# Supplementary Note: Predicted Effects of Mutations in a Nanobody Directed at a Sel1 Repeat Protein

The target is a Sel1 repeat protein from Candidatus Methanomethylophilus sp. 1R26, and the binder is a nanobody (VHH).

Target sequence: MYNLAVMYHEGEGVPKDPQKAAEWYGKASDAGHPEAQYNLGLMLLYGNEIPADPQKALSLFEKAAKAGVQDAKDAMKLARERLSDPEQ

Starting binder sequence: QVQLQESGGGLVQAGGSLRLSCAASGRTSRIYLMGWFRQAPGKEREFVAAINSYFDVINYADSVKGRFTISRDNAKNTVYLQMNSLKPEDTAVYYCAASSSGLNFDREDYWGQGTQVTVSS

A model of the two together, with the target as the first chain:
């Protein structure tokens, strides 16, 4: 699941497809994969490839932080800032 | 992995302009934050400017505000630094950086080899 998400995200062996990458990251995230949680969180935080969703990004970063992804703590802070300023 | 290639450095008279470019290649889909640092001889590397893929400018160093402009092209994975009104104190090696975390820079991030900028008085 996670390796397939990375293949679609980077276009390795398949054409790049950020929507399929997010779907496979989502499946890996539901299975508890911490790096998939973090990566999907960044995609939703920045919103340059798929529609932004800072609330869902925050939830994913919380799971990744509990699983030991240190950068997820700083990512939660940024997601909260985006939620506090809901301007476009 | 991610590789960074800087270009656009050179020798310029004080008051002149240069535009630096940095193209990222390799596994670039997770490169959400890119920026520029510089290092003058005998000094520590200092932050110049950064921009994320949401086009937020993550500050400018006070010494370059109003003179330098950072921009990026997400489709080309390229960041630019337009340097105007150059001063001799801007003389340094300019380094491109790309964040591996997507949030901030550290020593374990991706760094280019640097491009020399020399501003003559």
């Amino acid at each position: 699941m996670y390796n397939l998400a990375v293949m679609y995200h980077e276009g390795e062996g398949v054409p790049k497809d950020p929507q399929k990458a997010a779907e496979w990251y989502g499946k890996a995230s539901d299975a508890g994969h911490p790096e998939a949680q973090y990566n999907l969180g960044l995609m939703l935080l920045y919103g340059n490839e798929i529609p932004a969703d800072p609330q869902k990004a925050l939830s994913l970063f919380e799971k990744a932080a509990k699983a030991g992804v240190q950068d997820a703590k700083d990512a939660m802070k940024l997601a909260r800032e985006r939620l506090s300023d809901p301007e476009q | 992995q991610v590789q960074l290639q800087e270009s656009g450095g050179g020798l310029v008279q004080a008051g002149g302009s240069l535009r630096l470019s940095c193209a990222a290649s390799g596994r670039t889909s997770r490169i959400y934050l890119m920026g520029w640092f510089r290092q003058a001889p005998g000094k520590e590397r200092e932050f110049v400017a950064a921009i994320n893929s949401y086009f937020d400018v993550i500050n400018y160093a006070d010494s370059v505000k109003g003179r330098f402009t950072i921009s990026r092209d997400n489709a080309k994975n390229t960041v630019y630094l337009q340097m105007n009104s150059l001063k001799p104190e801007d003389t340094a090696v300019y380094y491109c950086a790309a964040s591996s975390s997507g949030l901030n820079f550290d020593r374990e991030d991706y760094w280019g080899q640097g491009t020399q900028v020399t501003v003559s008085s």

Residues are numbered sequentially along each chain as shown. All structures and binding effects described here are computed predictions; nothing has been measured.

## Mutant 1: L103A

For the L103A variant, the interface with the target is predicted to bind better, by a plain margin, and the mutant becomes the parent. Position 103 lies in CDR3 of the binder. In the starting design, L103 packs against D71, D74 and A75 on a helical face of the target. The shorter A103 keeps D74 and A75 but gives up D71. Next to it, binder N104 gains a hydrogen bond to target D74. The gain may come from this new polar contact, which would offset the lost packing, although the contacts alone do not settle the matter.

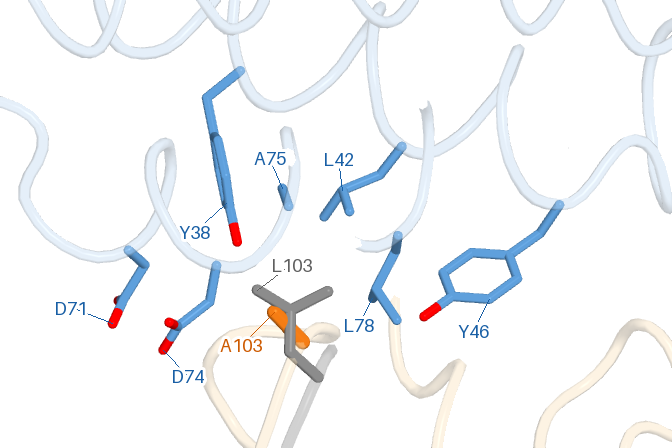
Close-up of L103A, with the old side chain in gray, the new one in orange and target residues including D71, D74 and A75 in blue. Only one of the repeated predictions is pictured each time, with dashes for its possible hydrogen bonds; the text follows the consensus of the predictions, so the two can differ.

## Mutant 2: Y54I and D106Y

Should Y54I and D106Y be adopted together, the target is predicted to be held more weakly. The loss is plain, and the parent is kept. Y54, in CDR2, rests on target residues Y46, R82 and Q88. I54 still covers Y46 and reaches L45, but no longer touches R82 or Q88. In CDR3, D106 has no steady target contact, whereas Y106 packs on D71 and hydrogen-bonds to D74. Elsewhere in the binder, D56 loses its salt bridge with target R82, and A103 loses its packing on A75. The new contacts of Y106 evidently do not make up for these losses in the model. Because the mutations come as a pair, neither can be blamed individually.

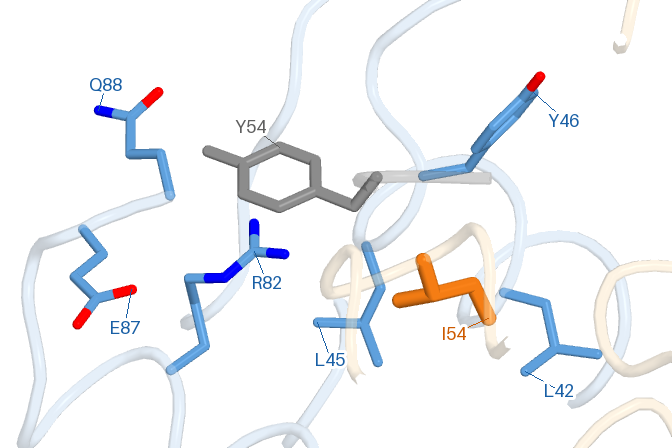
Close-up of Y54I from the double mutant, with target residues including L45, Y46, R82 and Q88.

## Mutant 3: N104D

The N104D variant is predicted to bind the target much worse, so the parent stands. In the parent, N104 sits in CDR3 and hydrogen-bonds to target D74. The mutation hardly changes the size of the side chain but gives it a negative charge. The model does not place the mutant with confidence, so no replacement contact can be described. A likely reason for the drop is repulsion between two acidic side chains, D104 on the binder and D74 on the target.

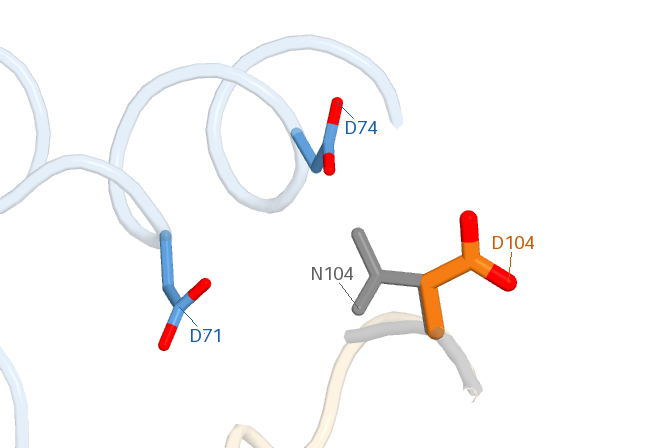
Close-up of N104D, with target residues D71 and D74.

## Mutant 4: T28S and R30W

Note on T28S with R30W: predicted binding goes down, and by a large amount. The parent is unchanged. Both positions are in CDR1. T28 contributes a hydrogen bond from its backbone to target E10, while R30 packs on V6 and H9 and forms a salt bridge with E10. No reliable placement emerges for S28 or W30. Tryptophan offers a broad aromatic surface but no positive charge, so losing the ionic partner of E10 may contribute to the result. T28S is a much milder change, yet the pair does not show how the loss divides between the two.

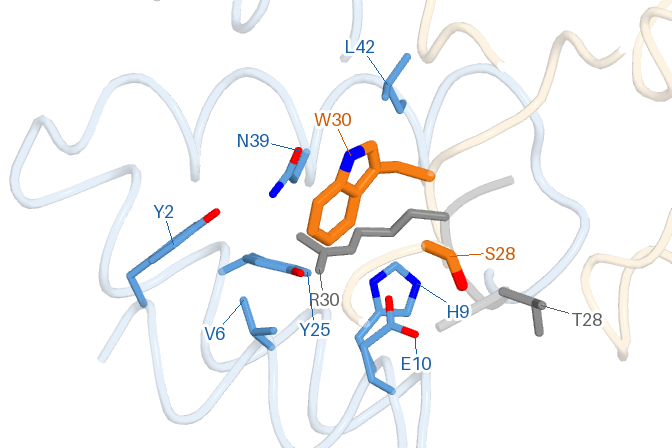
Close-up of T28S and R30W, with target residues including V6, H9, E10 and N39.

## Mutant 5: Y54L

In silico, Y54L should lower affinity for the target, and the predicted loss is large. The parent remains in place. Y54 in CDR2 lies across target residues Y46, R82 and Q88. Leucine is greasy but smaller, and it has neither the aromatic ring nor the hydroxyl group of tyrosine. The model settles on no dependable position for L54, so its contacts cannot be compared with the old ones. One plausible reading is that, in this parent, leucine cannot replace the broad reach of the tyrosine ring.

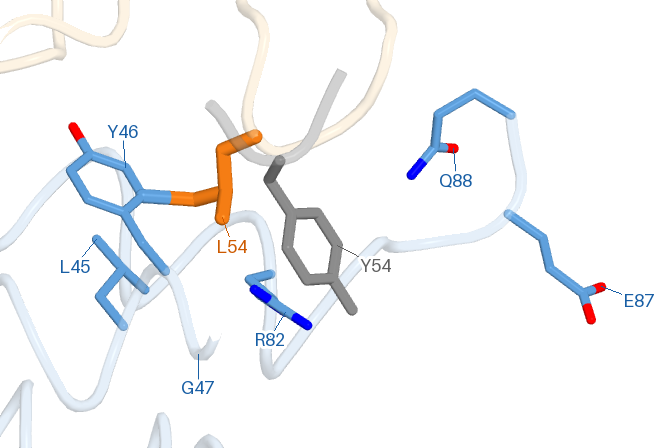
Close-up of Y54L, with target residues including Y46, R82 and Q88.

## Mutant 6: S101R and G102L

To sum up S101R with G102L in a word, the prediction is worse, and by a wide margin. The parent does not change. These neighbors sit in CDR3. S101 makes a backbone hydrogen bond to target Y38 and packs on D71; G102 makes a backbone hydrogen bond to target Y46. The mutant replaces two small residues with two much larger ones, and its pose is too uncertain to yield contacts. Added bulk may disturb a stretch where the binder's backbone meets the target. Since both residues change at once, the share of each is unknown.

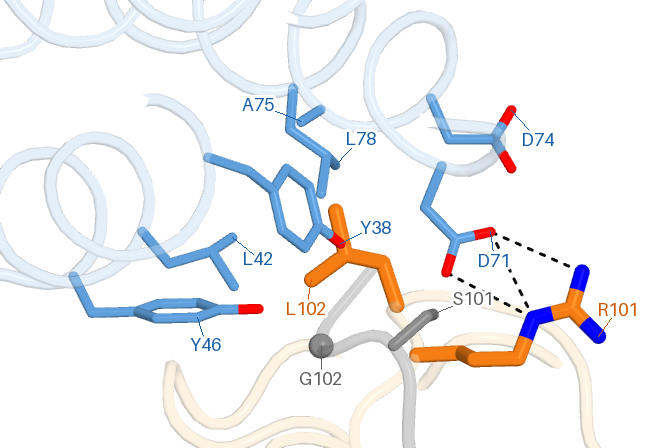
Close-up of S101R and G102L, with target residues including Y38, Y46 and D71.

## Mutant 7: Y32N and S101G

For the variant carrying Y32N and S101G, the interface is predicted to bind much worse, and the parent is retained. Y32, in CDR1, packs its aromatic side chain on target residues L42 and Y46. S101, in CDR3, has its backbone hydrogen bond to Y38 and its packing on D71. Neither N32 nor G101 is confidently positioned. Asparagine is smaller and more polar than tyrosine, so it probably suits the surface formed by L42 and Y46 less well. That explains at most part of the result, because S101G changes a second contact region at the same time.

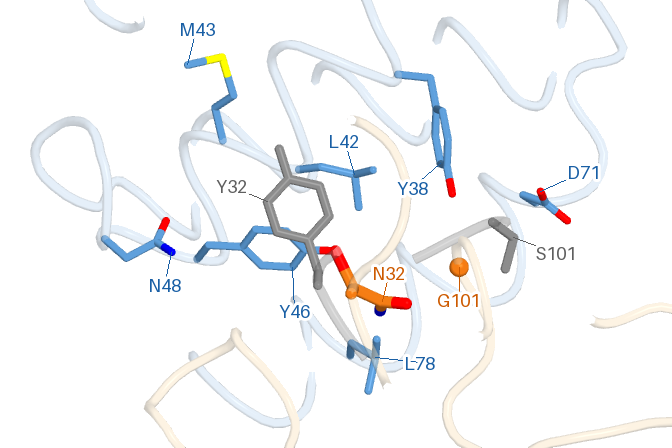
Close-up of Y32N and S101G, with target residues including Y38, L42, Y46 and D71.

## Mutant 8: N52V

Should N52V be adopted, the target is predicted to be held more weakly, to a plain degree. The parent stays. N52 is a CDR2 residue that packs on target Y46, and V52 packs there as well. The recorded difference lies elsewhere: binder D56 no longer forms its salt bridge with target R82. Valine also lacks the polar group of asparagine, which may matter at this position, but the direct contacts show no clear cause for the loss.

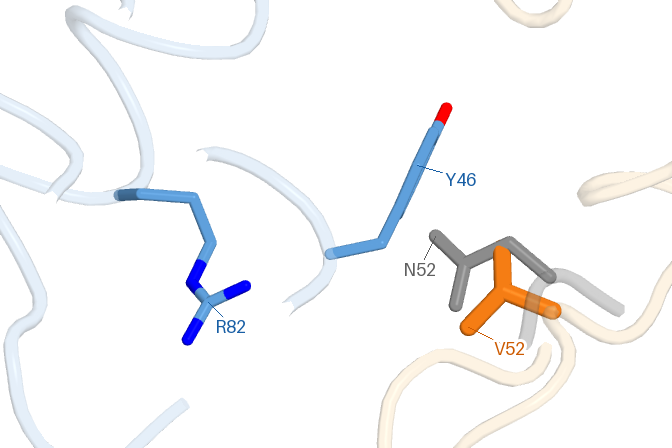
Close-up of N52V, with target residues Y46 and R82.

## Mutant 9: R30E

The R30E variant is predicted to bind the target far worse, and the parent is not replaced. R30 in CDR1 packs on target residues V6 and H9 and pairs its positive charge with the negative charge of E10. The mutation reverses the charge on the binder side. No trustworthy pose is available for E30, but the chemistry is simple: a glutamate facing E10 should repel it where arginine attracts it.

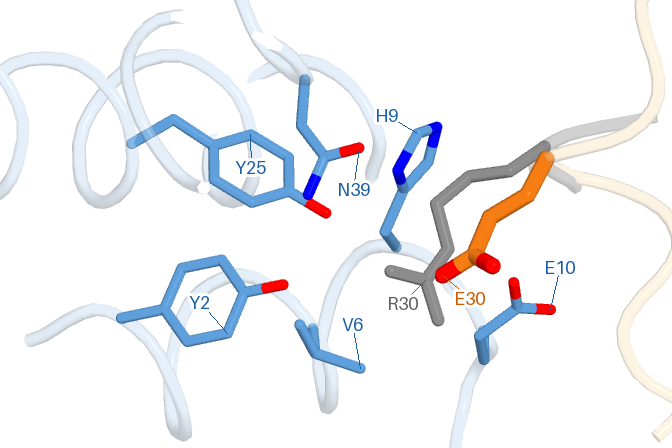
Close-up of R30E, laid onto the earlier design's pose, with target residues including V6, H9, E10 and N39.

## Mutant 10: G102Y and N104R

Note on G102Y with N104R: predicted binding goes down sharply, and the parent carries on. Both mutations fall in CDR3. G102 holds target Y46 through a backbone hydrogen bond, and N104 hydrogen-bonds to target D74. The arginine brings a positive charge that could in principle suit D74, but the model gives no confident placement for either new residue. The large tyrosine in place of glycine may be hard to accommodate. As the two changes are not separated, this does not show that arginine at 104 is harmful in itself.

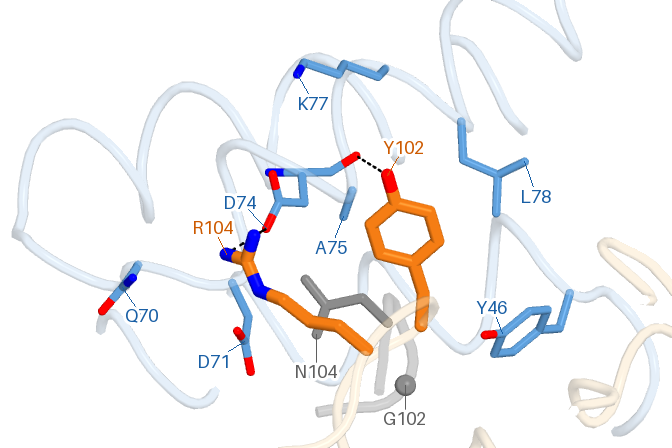
Close-up of G102Y and N104R, with target residues including Y46, D71 and D74.

## Mutant 11: S101A

In silico, S101A should lower affinity for the target, with a large predicted loss. The parent is kept. In CDR3, S101 makes a backbone hydrogen bond to target Y38 and packs on D71. Alanine is nearly as small and also has a backbone able to form hydrogen bonds, so the size of the effect is surprising. The model finds no secure pose for the mutant. The mutation removes the serine hydroxyl, which suggests that this polar group matters, though no listed contact shows how.

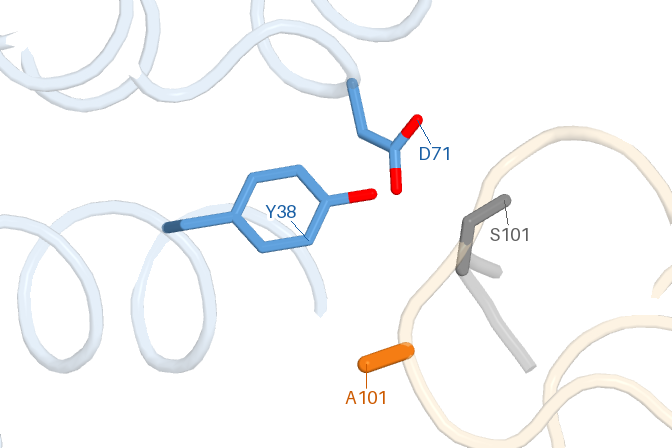
Close-up of S101A, with target residues Y38 and D71.

## Mutant 12: S101G and N104D

In a word, S101G combined with N104D is predicted to be worse, and strongly so. The parent is unaltered. Within CDR3, S101 meets target residues Y38 and D71, while N104 hydrogen-bonds to D74. G101 has no side chain to pack with, and D104 places an acid near an acidic target residue. Neither can be located reliably in the model. The charge clash proposed for N104D alone is a likely contributor here too, but the pair leaves the effect of S101G unresolved.

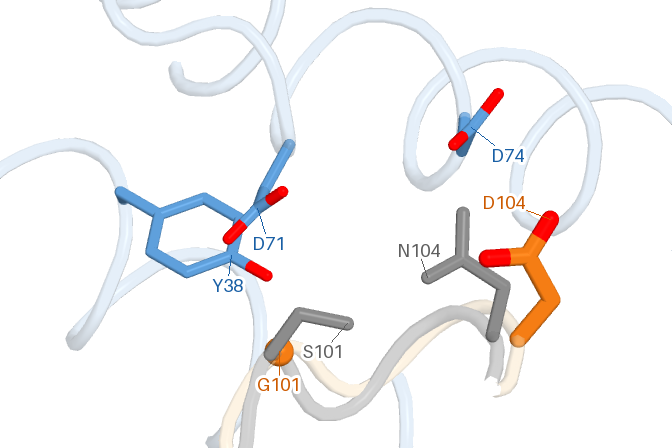
Close-up of S101G and N104D, with target residues Y38, D71 and D74.

## Mutant 13: R30N

For the R30N variant, the interface with the target is predicted to bind worse, by a plain margin, so the parent persists. R30 packs on target residues V6 and H9 and forms a salt bridge with E10. N30 instead hydrogen-bonds to target N39 and packs on L42, and the whole pose shifts. Binder R27 picks up packing on V6, N52 trades its packing on Y46 for a hydrogen bond to the same residue, and Y54 moves from R82 to N48. Binder S29 loses its hydrogen bond to target K16. Asparagine is polar but uncharged, so the lost ionic pairing with E10 probably outweighs the new contacts.

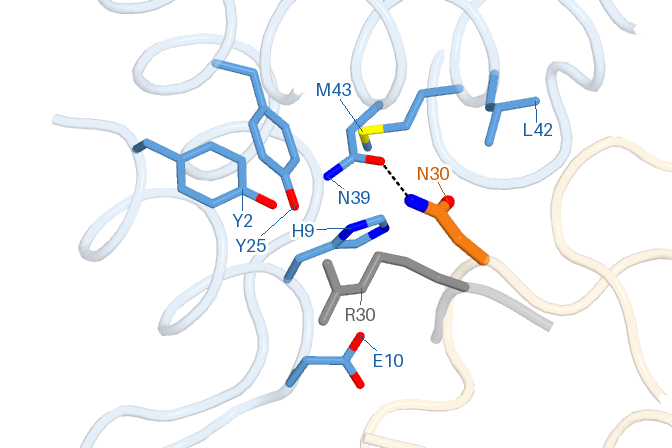
Close-up of R30N, with target residues including H9, E10, N39 and L42.

## Mutant 14: D56S and A103I

Should D56S and A103I be adopted together, the target is predicted to be held more tightly. The gain is plain, and this double mutant becomes the new parent. In CDR2, D56 forms a salt bridge with target R82; S56 has no steady target contact. In CDR3, A103 packs on D74 and A75, whereas I103 covers D71, D74, A75 and L78. Binder S53 also begins to pack on target N48. The larger hydrophobic side chain of isoleucine may help by covering more of the surface around A75 and L78. Still, the mutations are not tested apart, so the improvement belongs to the pair.

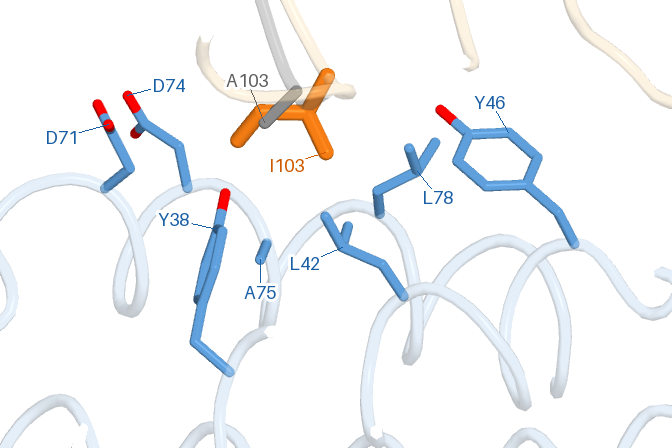
Close-up of A103I from the double mutant, with target residues including D71, D74, A75 and L78.

## Mutant 15: Y54I

The Y54I variant, now tested alone and in the new parent, is predicted to bind the target better. The improvement is plain, and the mutant becomes the parent. Here Y54 packs only on target Q88, while I54 packs on Y46 and N48. Binder S53 exchanges its packing on N48 for a hydrogen bond to the same residue. One contact disappears: binder N104 no longer hydrogen-bonds to target D74. A compact hydrophobic side chain against Y46 may suit this version of the interface better than a tyrosine that reaches only Q88.

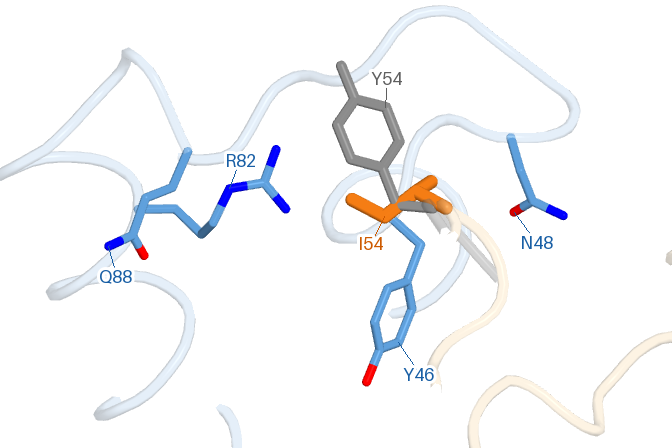
Close-up of Y54I, with target residues including Y46, N48 and Q88.

## Mutant 16: N52F

Note on N52F: predicted binding goes down by a large amount, and the parent is preserved. N52 in CDR2 packs on target Y46, and F52 does the same. Beside it, binder S53 loses its hydrogen bond to target N48. Phenylalanine is bulkier than asparagine and has no polar group, so it may disturb its surroundings even while touching the same target residue. The contacts themselves do not account for so large a drop.

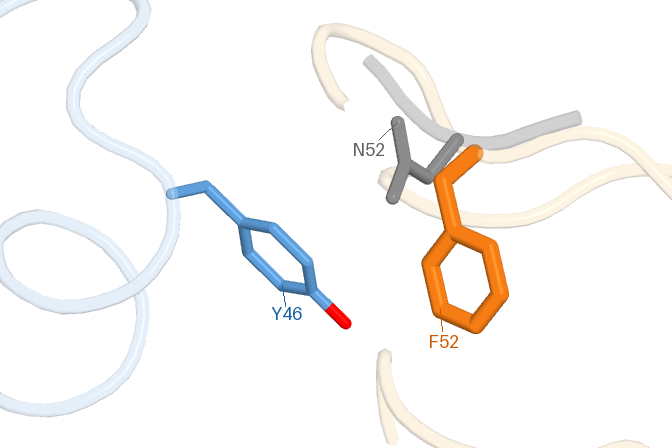
Close-up of N52F, with target residue Y46.

## Mutant 17: I54F

In silico, I54F should lower affinity for the target, by a plain margin. The parent is not displaced. I54 packs on target residues Y46 and N48, but F54 leaves both and packs on R82. Binder S53 returns from hydrogen bonding with N48 to packing on it, and binder I103 adds a contact with D71. The bigger aromatic ring seems to be a poorer fit for the spot that isoleucine fills beside Y46.

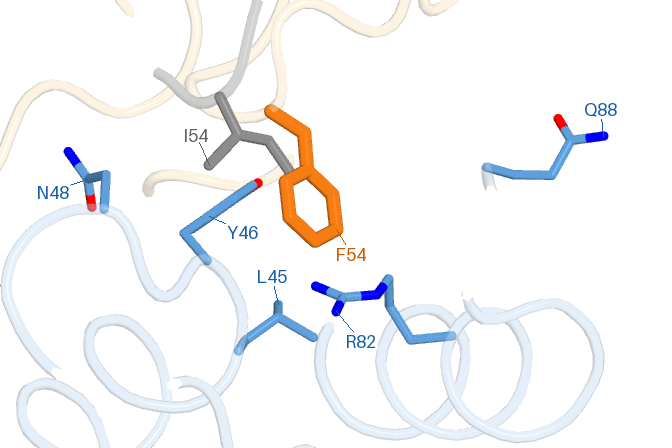
Close-up of I54F, with target residues including Y46, N48 and R82.

## Mutant 18: S29D

Summed up in a word, S29D is predicted to be worse, with a large loss, and the parent holds. S29 is a busy CDR1 residue. Its side chain hydrogen-bonds to the backbone of target H9 and to E10 and K16, its backbone hydrogen-bonds to E10, and it packs on H9. The model cannot place D29 with confidence. Although K16 might welcome an acid, the new negative charge would also lie near E10, and repulsion there is a reasonable explanation.

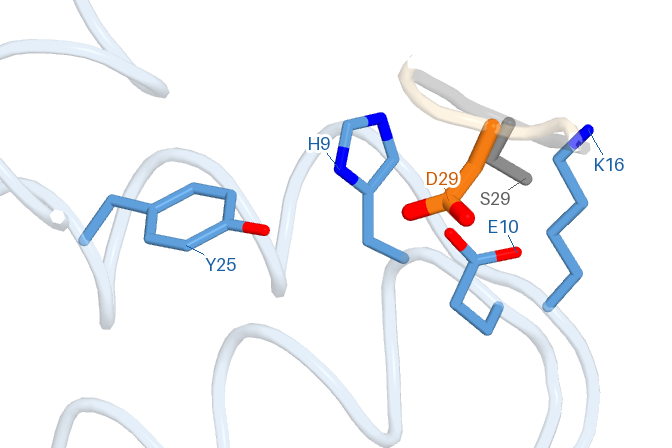
Close-up of S29D, laid onto the earlier design's pose, with target residues H9, E10, K16 and Y25.

## Mutant 19: S101Q

For the S101Q variant, the interface is predicted to bind worse, by a plain margin, and the parent remains. Q101 keeps the backbone hydrogen bond to target Y38 but loses the packing on D71. In CDR2, N52 no longer packs on Y46, S53 loses its hydrogen bond to N48, and I54 leaves N48 while gaining contacts with L45 and R82. Binder R27 adds packing on E12. Glutamine is polar like serine but much longer, so its size may be what fits poorly here.

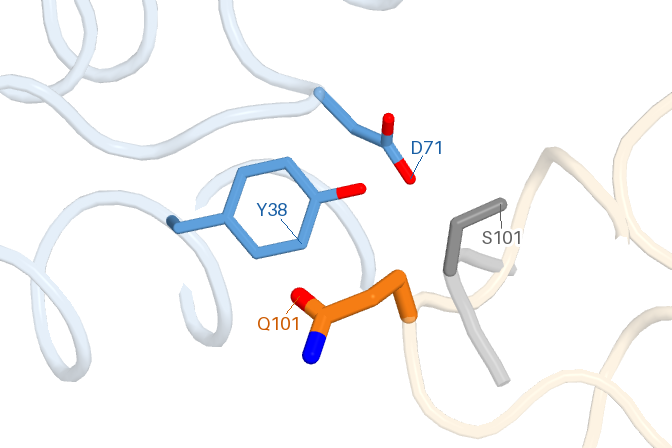
Close-up of S101Q, with target residues Y38 and D71.

## Final design

The best design overall is the parent that emerges from mutant 15. It differs from the starting binder by Y54I, D56S and L103I, and it is predicted to bind far better than that starting point. The model has moderate confidence in its interface.

Final binder sequence: QVQLQESGGGLVQAGGSLRLSCAASGRTSRIYLMGWFRQAPGKEREFVAAINSIFSVINYADSVKGRFTISRDNAKNTVYLQMNSLKPEDTAVYYCAASSSGINFDREDYWGQGTQVTVSS

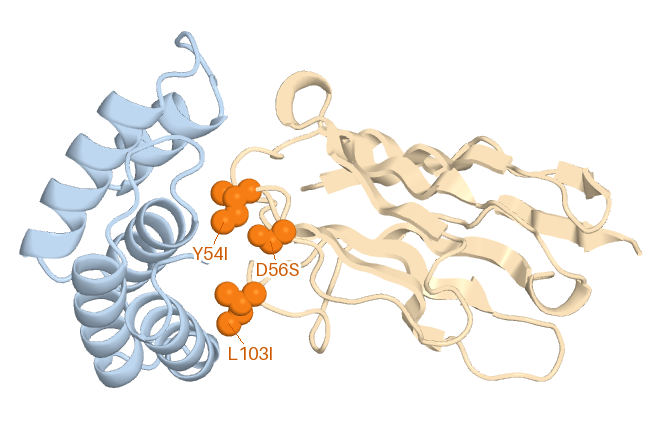
The whole final complex, with the target in pale blue, the binder in pale orange and the side chains that differ from the start shown as orange spheres.

## What this target wants from a binder

The predictions favor a binder that meets the acidic patch around target E10 with a positive charge and small polar groups. At position 30, arginine is preferred: both asparagine and glutamate are predicted to be worse, glutamate severely so, and tryptophan fails in a pair. Position 29 favors serine, and an acid there should be avoided. R27 also forms a salt bridge with target E12, but it is never varied.

Around target Y46, the favored side chains depend on position. Asparagine at 52 is preferred to valine and phenylalanine, even though all three can pack on Y46. Position 54 favors isoleucine in the final setting, ahead of tyrosine and phenylalanine. That preference depends on context: in an earlier parent, leucine is much worse than tyrosine, and isoleucine paired with D106Y is also worse. Y32 packs well on L42 and Y46, but its importance is not isolated.

In CDR3, position 101 favors serine. Alanine and glutamine both lose on their own, and arginine and glycine appear only in losing pairs. G102 offers a backbone hydrogen bond to Y46, and bulky replacements are tried only in losing pairs, so caution there is sensible but not proven necessary. Position 103 favors a hydrophobic residue near A75 and L78. Alanine improves on leucine, and isoleucine improves on alanine only alongside D56S; isoleucine and leucine are never compared directly. That same pair suggests the salt bridge from D56 to R82 is dispensable in this combination.

Finally, the predictions warn against an acid at position 104, close to target D74. Asparagine is the better choice there, although the final design no longer shows its hydrogen bond to D74. More broadly, gaining a contact is not enough: several mutants form new ones and are still predicted to bind worse.